User: A glutamate on a loop of the target faces two arginines and an aspartate of this antibody Fv. The target is a DUF2283 domain-containing protein from Acidilobus.

Target: MQGAGEGYPRKLVIGDINNMWIEYDKQSDTLYIGFSDKEAEESFMLDDGTIVNVSGDELISIVIQNASSRLNL

Starting antibody: VH: QVQLVQSGAEVKKPGASVKVSCKAFGYVFITNHIHWVRQAPGQGLEWVGWIDPLNGVTKYAQKFQGRVTMTRDTSISTAYMELSRLRSDDTAVYYCARLRRIRGFHAFDVWGQGTMVTVSS VL: DIQMTQSPSSVSASVGDRVTIACRASQDIDDDLNWYQQRPGKAPQLLIYAASRLHSGVPSRFSGSGSGTDFTLTINSLQPEDFATYYCQQTYDSSLTFGGGTKLEIK

Backbone model:
């Protein structure tokens, strides 16, 4: 377990990489990357509008808005 | 602990509008689409449409296009469905439901308790 | 829109019976098929998603099978709380549709 030291970056873990899935929603131009079926407990928006959903230290999903332009699709 | 709580029953006259609310508890509201499904007395389930709370994008069943508006307020984790120009055959229980994305599959894993809307002269 | 046809529209059975409910799609929907249970006066509840995957907390006497166009919900050893209406639903198309329902009644 990582300590609660000041300045330590938050470390996220993936519980089972074999549960990973990707879904693109054309109507909303949003890419969903799922890592777990658990309920997300917290949601963080990054500076670029990407959403990171977590449960404790476990990564639940990543949501990329405006995905077609950002991923040059 | 995840639940959707809907506003109370409404009685309306033909021609009026109704706005039903659906407040989400116990999960991060923006992570799942909210769908609306209605059920006329003694009848089956009928899909009305959905909203993506993250970005406000909507899709409506063709039958309701032009009469339904779905909105949300992310600051209070609440979705809304407004149906205008009500007719007597709009009398139904209106449910909200969370669409869960499970490894690329979609299912309504949590439903609101339903809101009875009665349209009578 | 994808048409979902359930049969039978109603069925009478006794506690302990095995019941099978059919659902047919008007086109191939892969395994994008869900089953819901609705008790009188209550909201529907998810039983099965992806044709055969049991939702969390659903008793193992429920099972689903099928793919493509023909799907089946099976209830082994009926319990009193299983007398309800059952709906199938496709999620293959973004314009979701439900079957007409199958009412399971006490014989």
């Amino acid at each position: 377990m990582q300590g609660a030291g000041e300045g330590y970056p938050r470390k996220l873990v993936i519980g089972d990489i074999n549960n990973m899935w990707i879904e693109y929603d054309k109507q909303s131009d949003t890419l969903y990357i799922g890592f777990s079926d658990k309920e997300a407990e917290e949601s963080f928006m990054l500076d670029d509008g990407t959403i990171v959903n977590v449960s404790g230290d476990e990564l639940i999903s990543i949501v990329i808005q405006n995905a077609s332009s950002r991923l040059n699709l | 602990q995840v639940q959707l709580v809907q506003s109370g029953a409404e009685v309306k006259k033909p021609g009026a509008s109704v706005k039903v609310s659906c407040k989400a508890f116990g999960y991060v509201f923006i992570t799942n689409h909210i769908h609306w499904v209605r059920q006329a007395p003694g009848q089956g389930l009928e899909w009305v449409g959905w909203i993506d709370p993250l970005n406000g994008v909507t899709k409506y069943a063709q039958k309701f296009q032009g009469r339904v508006t779905m909105t949300r307020d992310t600051s209070i984790s609440t979705a809304y469905m407004e149906l205008s120009r009500l007719r007597s055959d709009d009398t139904a229980v209106y449910y909200c439901a969370r669409l869960r994305r499970i490894r690329g599959f979609h299912a309504f894993d949590v439903w609101g308790q339903g809101t009875m809307v009665t349209v009578s002269s | 829109d994808i048409q979902m046809t359930q049969s039978p529209s109603s069925v009478s059975a006794s506690v302990g019976d095995r019941v099978t409910i059919a659902c047919r799609a008007s086109q191939d929907i892969d395994d994008d098929l869900n089953w819901y249970q609705q008790r009188p006066g209550k909201a529907p509840q998810l039983l099965i998603y992806a044709a055969s995957r049991l939702h969390s907390g659903v008793p193992s006497r429920f099972s689903g099978s099928g793919s493509g166009t023909d799907f089946t919900l099976t209830i082994n050893s009926l319990q009193p709380e299983d007398f309800a209406t059952y709906y199938c639903q496709q999620t293959y198309d973004s314009s979701l549709t439900f079957g007409g329902g199958t009412k399971l009644e006490i014989k």

How should I read the comparisons?

Expert: Every structure and binding effect here is computed rather than measured. H: and L: mark the antibody's heavy and light chains, each numbered sequentially, and target residues have no prefix. Each candidate is built on and compared with the running best, and its changes carry forward only if it takes that place.

User: What is the expected effect of H:Val28 to Tyr, H:Arg98 to Ser and H:Gly104 to Val?

Expert: They are expected to diminish binding greatly. H:Val28 rests against Ala40, Glu42 and Ser43, H:Arg98 forms a salt bridge with Glu39, and H:Gly104 grazes Trp21 and Glu23. The candidate has no reliable pose, so lost charge pairing and crowding are only possible explanations.

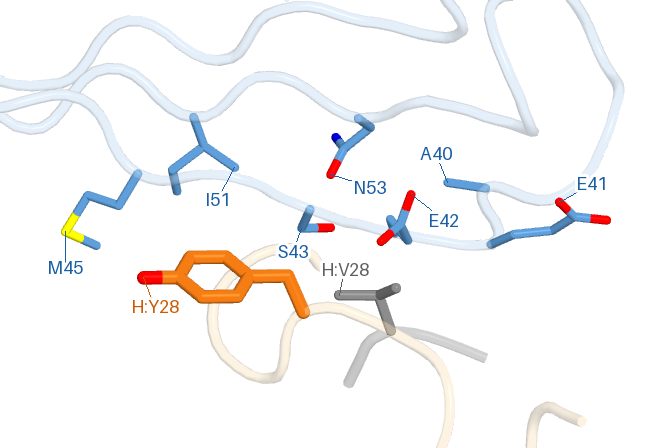
H:Val28 to Tyr near Ala40, Glu42 and Ser43, with the old side chain gray, the new one orange and target residues blue. Each close-up shows one of several predicted models, with close polar atoms joined by dashes; the discussion ignores those that don't recur across predictions.

User: Does H:Val28 to Ile weaken binding?

Expert: No, it is predicted to strengthen it. This CDR-H1 residue keeps its contacts with Ala40, Glu42 and Ser43 and adds Glu41, although H:Arg103 leaves Trp21. One extra carbon probably fits this surface more closely. This becomes the running best.

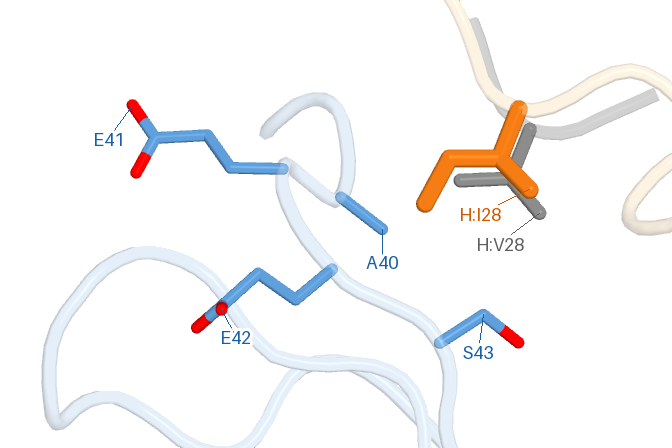
H:Val28 to Ile beside Ala40, Glu41, Glu42 and Ser43.

User: Do H:Thr31 to Asn, H:Val57 to Thr, H:Leu99 to Asp and H:Arg103 to Gly make a weaker or stronger partner?

Expert: Stronger, the prediction suggests, and all four carry forward. In CDR-H1, H:Asn31 turns a faint contact with Asn53 into a hydrogen bond. In CDR-H2, H:Thr57 settles against Gln27 and Ser28, where valine has no consistent contact. In CDR-H3, H:Gly103 trades a salt bridge to Asp37 for a backbone hydrogen bond, while H:Asp99, like the leucine, has no stable target partner. H:Ile28 loses Glu41. Better polar matching may explain the gain, but no single change can be credited.

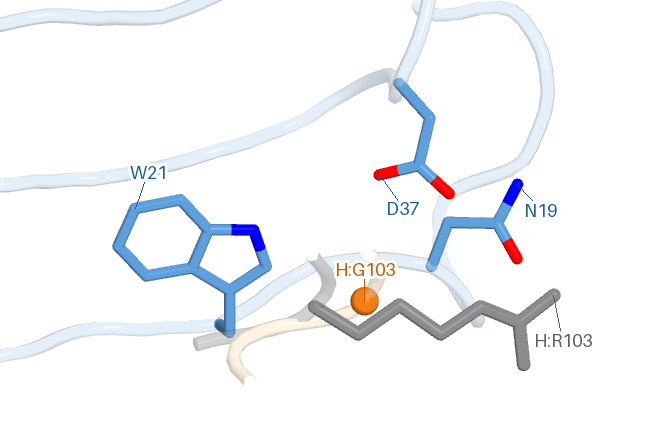
H:Arg103 to Gly near Asn19, Trp21 and Asp37.

User: Do H:Ile28 to Val, H:Asp52 to Lys, H:Arg100 to Tyr and H:Arg101 to Glu do anything to binding?

Expert: Yes, they sharply weaken predicted binding, leaving no dependable pose. In the running best, H:Asp52 hydrogen-bonds to Tyr32, H:Arg100 pairs with Glu39 and H:Arg101 with Glu23. Removing both arginines and facing Glu23 with another acid plausibly hurts, though the other changes may contribute.

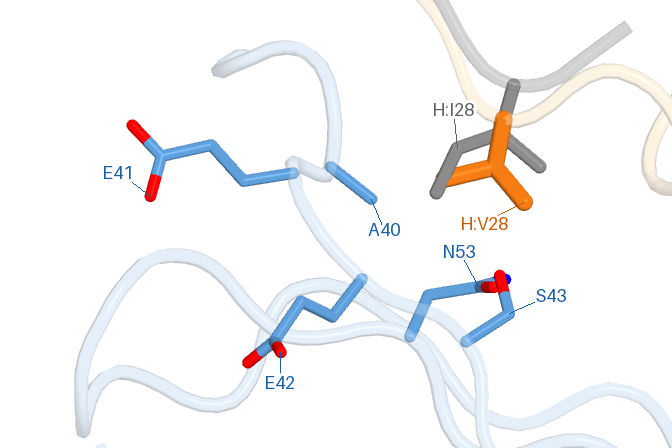
H:Ile28 to Val near Ala40, Glu42 and Ser43.

User: Is binding preserved, improved or reduced following L:His55 to Tyr?

Expert: Preserved, as modelled. Neither side chain at this CDR-L2 position consistently reaches the target.

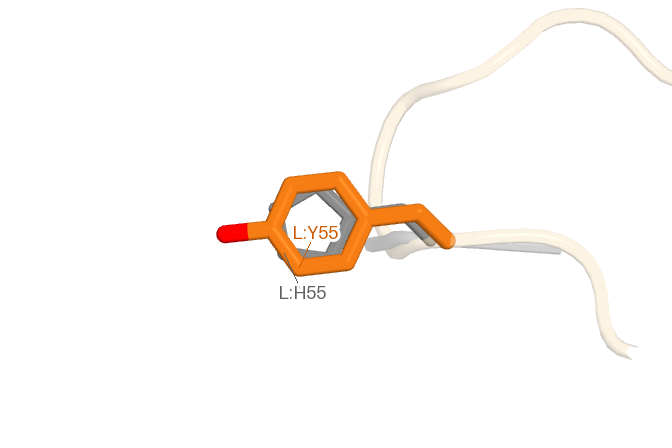
L:His55 to Tyr, with no target residue close enough to draw.

User: What should I expect from H:Asp52 to Leu, H:Arg100 to Lys and L:Arg53 to Lys?

Expert: They are expected to have essentially no effect. H:Leu52 gives up the Tyr32 hydrogen bond and only brushes Ser28, Thr30 and Tyr32. H:Lys100 loses the bond to the Lys38 backbone but keeps the Asp37 backbone bond and the Glu39 salt bridge, so either positive side chain seems to serve. The light-chain position has no lasting contact before or after.

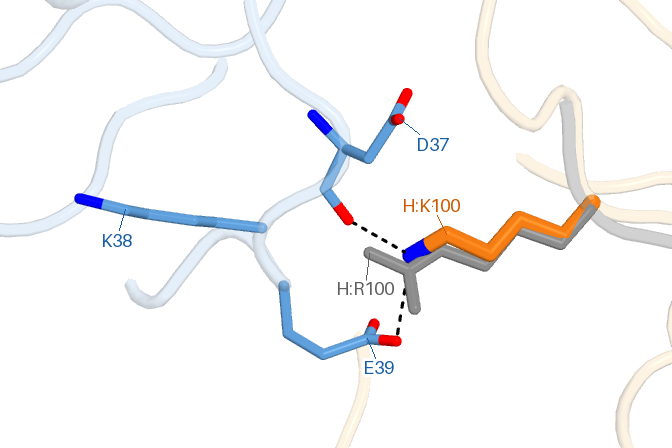
H:Arg100 to Lys beside Asp37, Lys38 and Glu39.

User: Does H:His106 to Arg weaken binding?

Expert: Yes, it is predicted to. This CDR-H3 histidine lies against Glu23 and hydrogen-bonds to it, whereas arginine hardly reaches it. Fit apparently matters more here than positive charge.

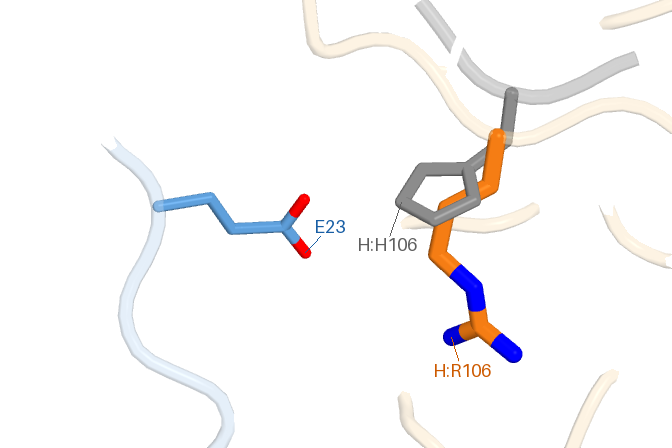
H:His106 to Arg beside Glu23.

User: Is the candidate with H:Trp50 to Phe, H:Leu54 to Asn, H:Asn55 to Glu and H:Arg100 to Lys a weaker or stronger partner?

Expert: Weaker, by prediction. H:Phe50 loses the tryptophan's contact with Gln27, H:Asn54 only skims Ile51 and Gln65, and H:Glu55 remains peripheral. The contacts of H:Asp52 and H:Thr57 also disappear. Since H:Lys100 still pairs with Glu39, a loosened CDR-H2 is the likelier cause.

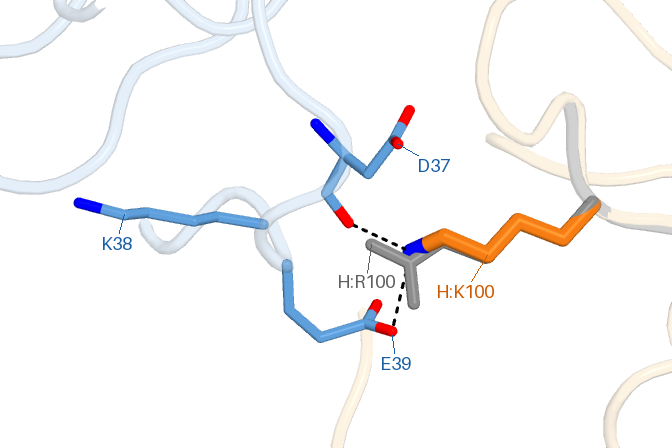
H:Arg100 to Lys with Asp37, Lys38 and Glu39.

User: Does L:Arg53 to Lys alone do anything at all?

Expert: Not really, it is computed to be neutral. Neither residue at this CDR-L2 position holds on to the target. Elsewhere, H:Arg101 loses its packing against Glu23 at no evident cost.

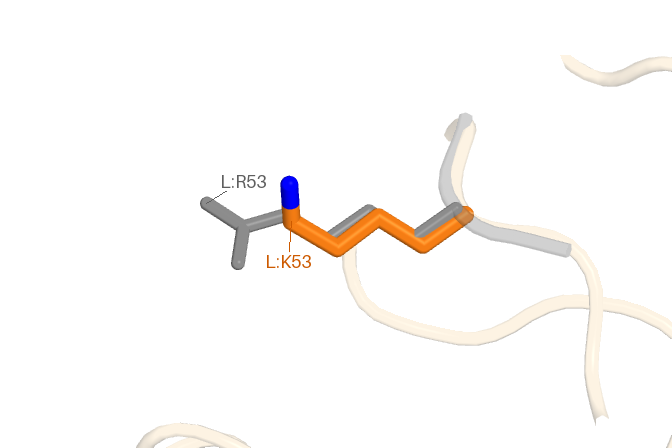
L:Arg53 to Lys, with no target residue near enough to show.

User: Is binding preserved, improved or reduced following H:Asp52 to Leu, H:Arg100 to Lys and L:Asp32 to Tyr?

Expert: Preserved, in the prediction. Again the Tyr32 hydrogen bond goes and the Glu39 salt bridge stays. L:Tyr32 in CDR-L1 engages the target no more than aspartate does, and a new contact between H:Lys59 and Gln27 brings no clear benefit.

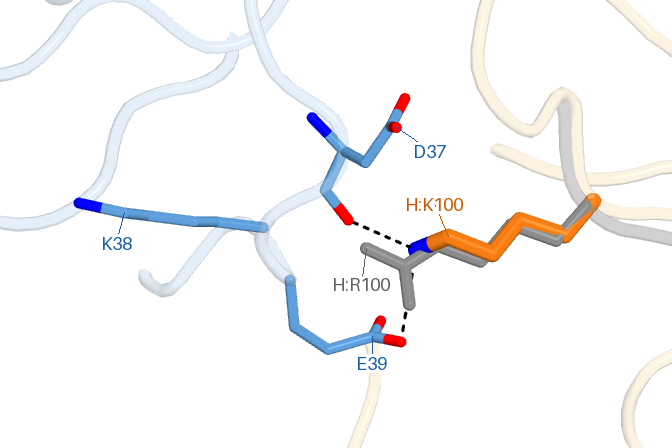
H:Arg100 to Lys near Asp37, Lys38 and Glu39.

User: What is the expected effect of H:Asp52 to Leu, H:Arg100 to Lys and L:Asp31 to Ser?

Expert: No appreciable effect is expected. The heavy-chain pair behaves as before, and neither L:Asp31 nor its replacement makes a stable contact from CDR-L1.

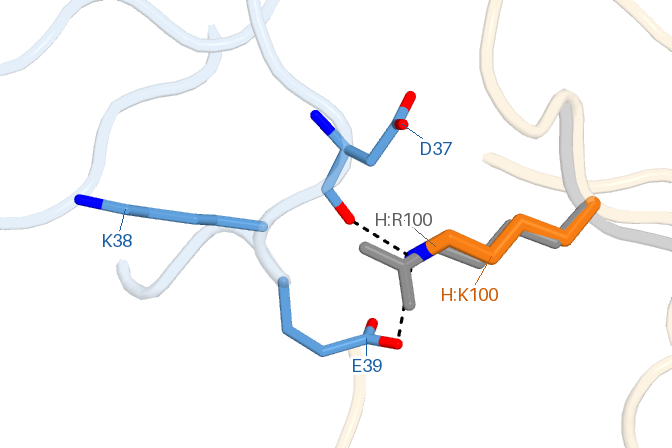
H:Arg100 to Lys alongside Asp37, Lys38 and Glu39.

User: Does H:Asp52 to Glu weaken binding?

Expert: No, predicted binding looks unaffected. The longer acid keeps the Tyr32 hydrogen bond and adds one to Ser28, but approaches the negative Asp25. Attraction and repulsion may cancel.

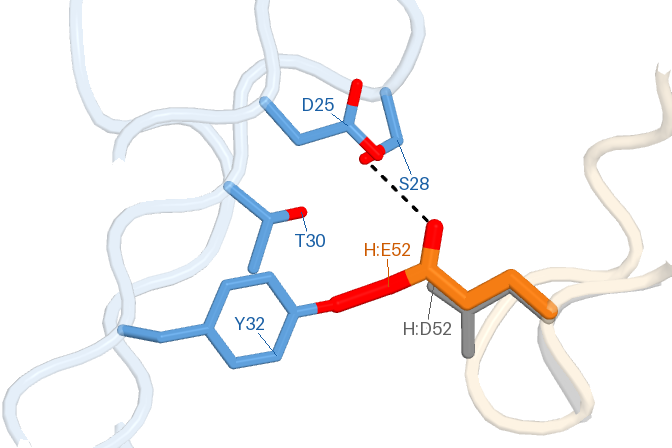
H:Asp52 to Glu among Asp25, Ser28, Thr30 and Tyr32.

User: Does H:Leu54 to Tyr make a weaker or stronger partner?

Expert: Weaker, as modelled. Tyrosine retains Ile51 and Gln65, reaches Met45 and bonds to the Gly49 backbone, while H:Asn55 gains a bond to Gln65. H:Asp52 loses its Tyr32 bond, but other candidates tolerate that, so the contacts do not explain the decline.

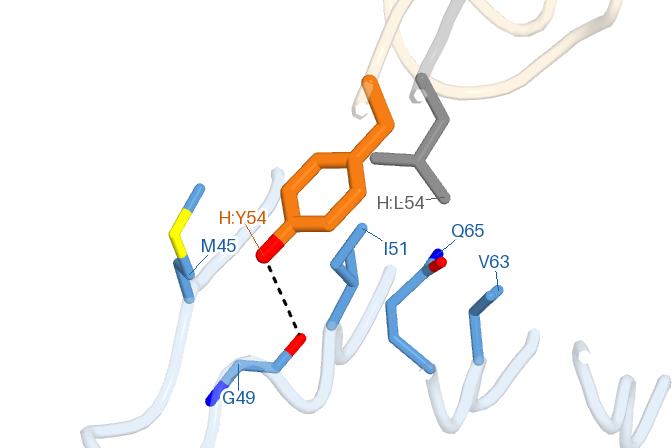
H:Leu54 to Tyr near Met45, Gly49, Ile51 and Gln65.

User: Do H:Leu54 to Val, H:Asn55 to Val, H:Thr58 to Val and H:Arg98 to Trp affect binding at all?

Expert: Yes, they are predicted to weaken it severely, and the complex cannot be placed with confidence. The changes shorten the side chain against Ile51, replace two polar residues near Gln27 and Ser28, and remove a charge paired with Glu39. Both candidates lacking H:Arg98 fare very poorly, which suggests it matters, though neither isolates it.

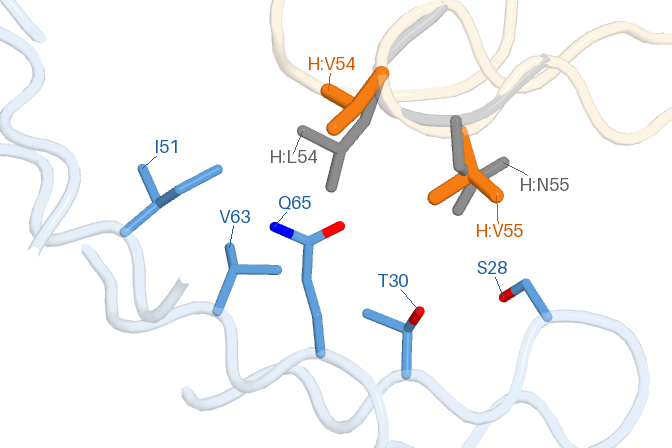
H:Leu54 to Val and H:Asn55 to Val, laid onto the running best's pose near Ser28, Thr30, Ile51 and Gln65.

User: Is binding preserved, improved or reduced following H:Leu54 to Met, H:Arg101 to Leu and H:Gly103 to Tyr?

Expert: Greatly reduced, by prediction. H:Met54 adds contact with Val63, and H:Tyr103 lies against Asn19 and Asp37, hydrogen-bonding to the latter. H:Leu101 still touches Trp21, Glu23 and Tyr32 but cannot form arginine's salt bridge. H:His106 also loses Glu23, and H:Asp52 loses Tyr32. Depriving Glu23 of both polar partners probably outweighs the extra packing.

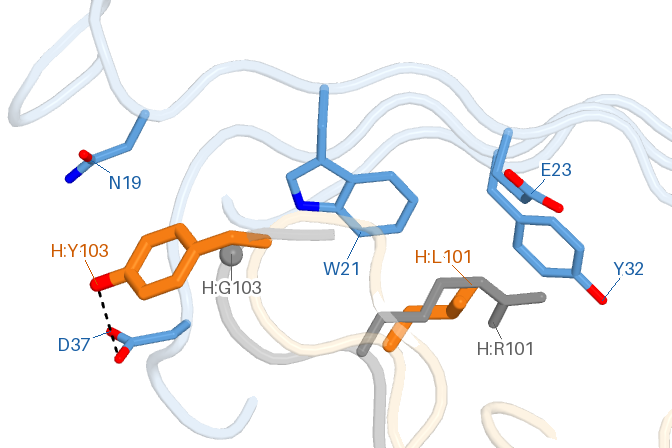
H:Arg101 to Leu and H:Gly103 to Tyr near Asn19, Trp21, Glu23, Tyr32 and Asp37.

User: What effect is expected from H:Tyr27 to Arg?

Expert: It is expected to diminish binding. The CDR-H1 tyrosine only grazes Glu39, whereas arginine forms a salt bridge with it, and H:Ile28 regains Glu41. These gains do not account for the result. Perhaps the aromatic ring supports the shape of its own loop.

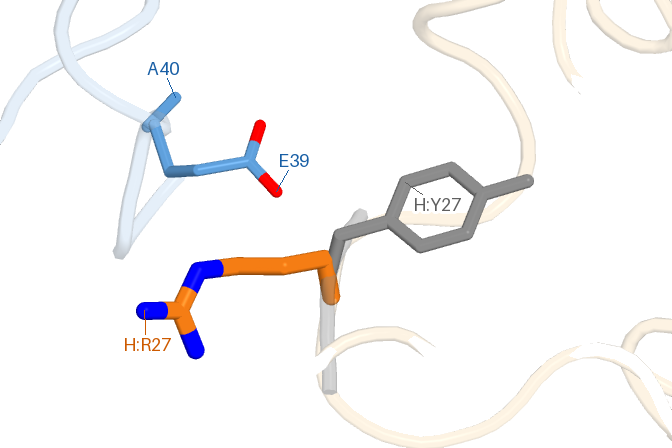
H:Tyr27 to Arg beside Glu39 and Ala40.

User: Do H:His33 to Ser, H:Asp52 to Leu and H:Arg100 to Lys weaken binding?

Expert: No, they strengthen predicted binding, and this becomes the running best. In CDR-H1, H:Ser33 drops histidine's faint contacts with Asp25 and Tyr32. H:Leu52 again forgoes the Tyr32 bond, while H:Lys100 keeps Glu39 and both bonds to and rests against Asp37. That pair is neutral alongside light-chain changes, so serine probably makes the difference, possibly only in this combination. The contacts do not show why.

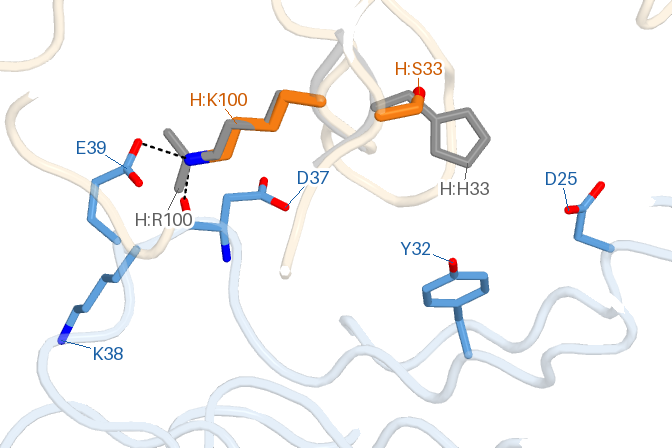
H:Arg100 to Lys and H:His33 to Ser with Asp25, Tyr32, Asp37, Lys38 and Glu39.

User: Which design is best overall?

Expert: That last candidate, which has a confidently modelled interface and is predicted to bind far better than the start. It carries H:Ile28, H:Asn31, H:Ser33, H:Leu52, H:Thr57, H:Asp99, H:Lys100 and H:Gly103.

Final antibody: VH: QVQLVQSGAEVKKPGASVKVSCKAFGYIFINNSIHWVRQAPGQGLEWVGWILPLNGTTKYAQKFQGRVTMTRDTSISTAYMELSRLRSDDTAVYYCARDKRIGGFHAFDVWGQGTMVTVSS VL: DIQMTQSPSSVSASVGDRVTIACRASQDIDDDLNWYQQRPGKAPQLLIYAASRLHSGVPSRFSGSGSGTDFTLTINSLQPEDFATYYCQQTYDSSLTFGGGTKLEIK

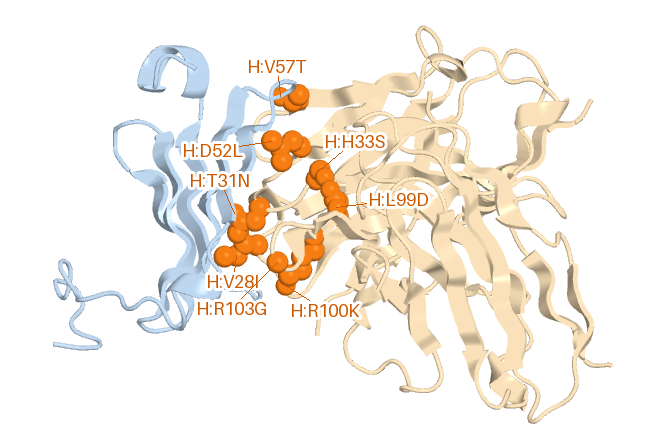
The final complex, with the target pale blue, the antibody pale orange and side chains that differ from the start as orange spheres.

User: What does this target want from a binder?

Expert: The predictions favor a heavy-chain interface in which CDR-H3 meets the target's acids. H:Arg98 and a lysine or arginine at H:100 pair with Glu39, H:Arg101 and H:His106 engage Glu23, and the H:Gly103 backbone bonds to Asp37.

Around these, they favor medium-sized hydrophobic side chains, with H:Ile28 against Ala40, Glu42 and Ser43, and H:Leu54 against Ile51 and Gln65. The favored design also has H:Trp50 and H:Thr57 at Gln27, polar H:Asn31 at Asn53, and small H:Ser33 together with H:Leu52. The light-chain changes tried make little difference.

They argue against tyrosine at H:54, arginine at H:27 or H:106, and combinations that remove H:Arg98 or H:Arg101 or thin out the CDR-H2 packing. Even on this acidic site, extra positive charge or extra contact does not reliably improve predicted binding.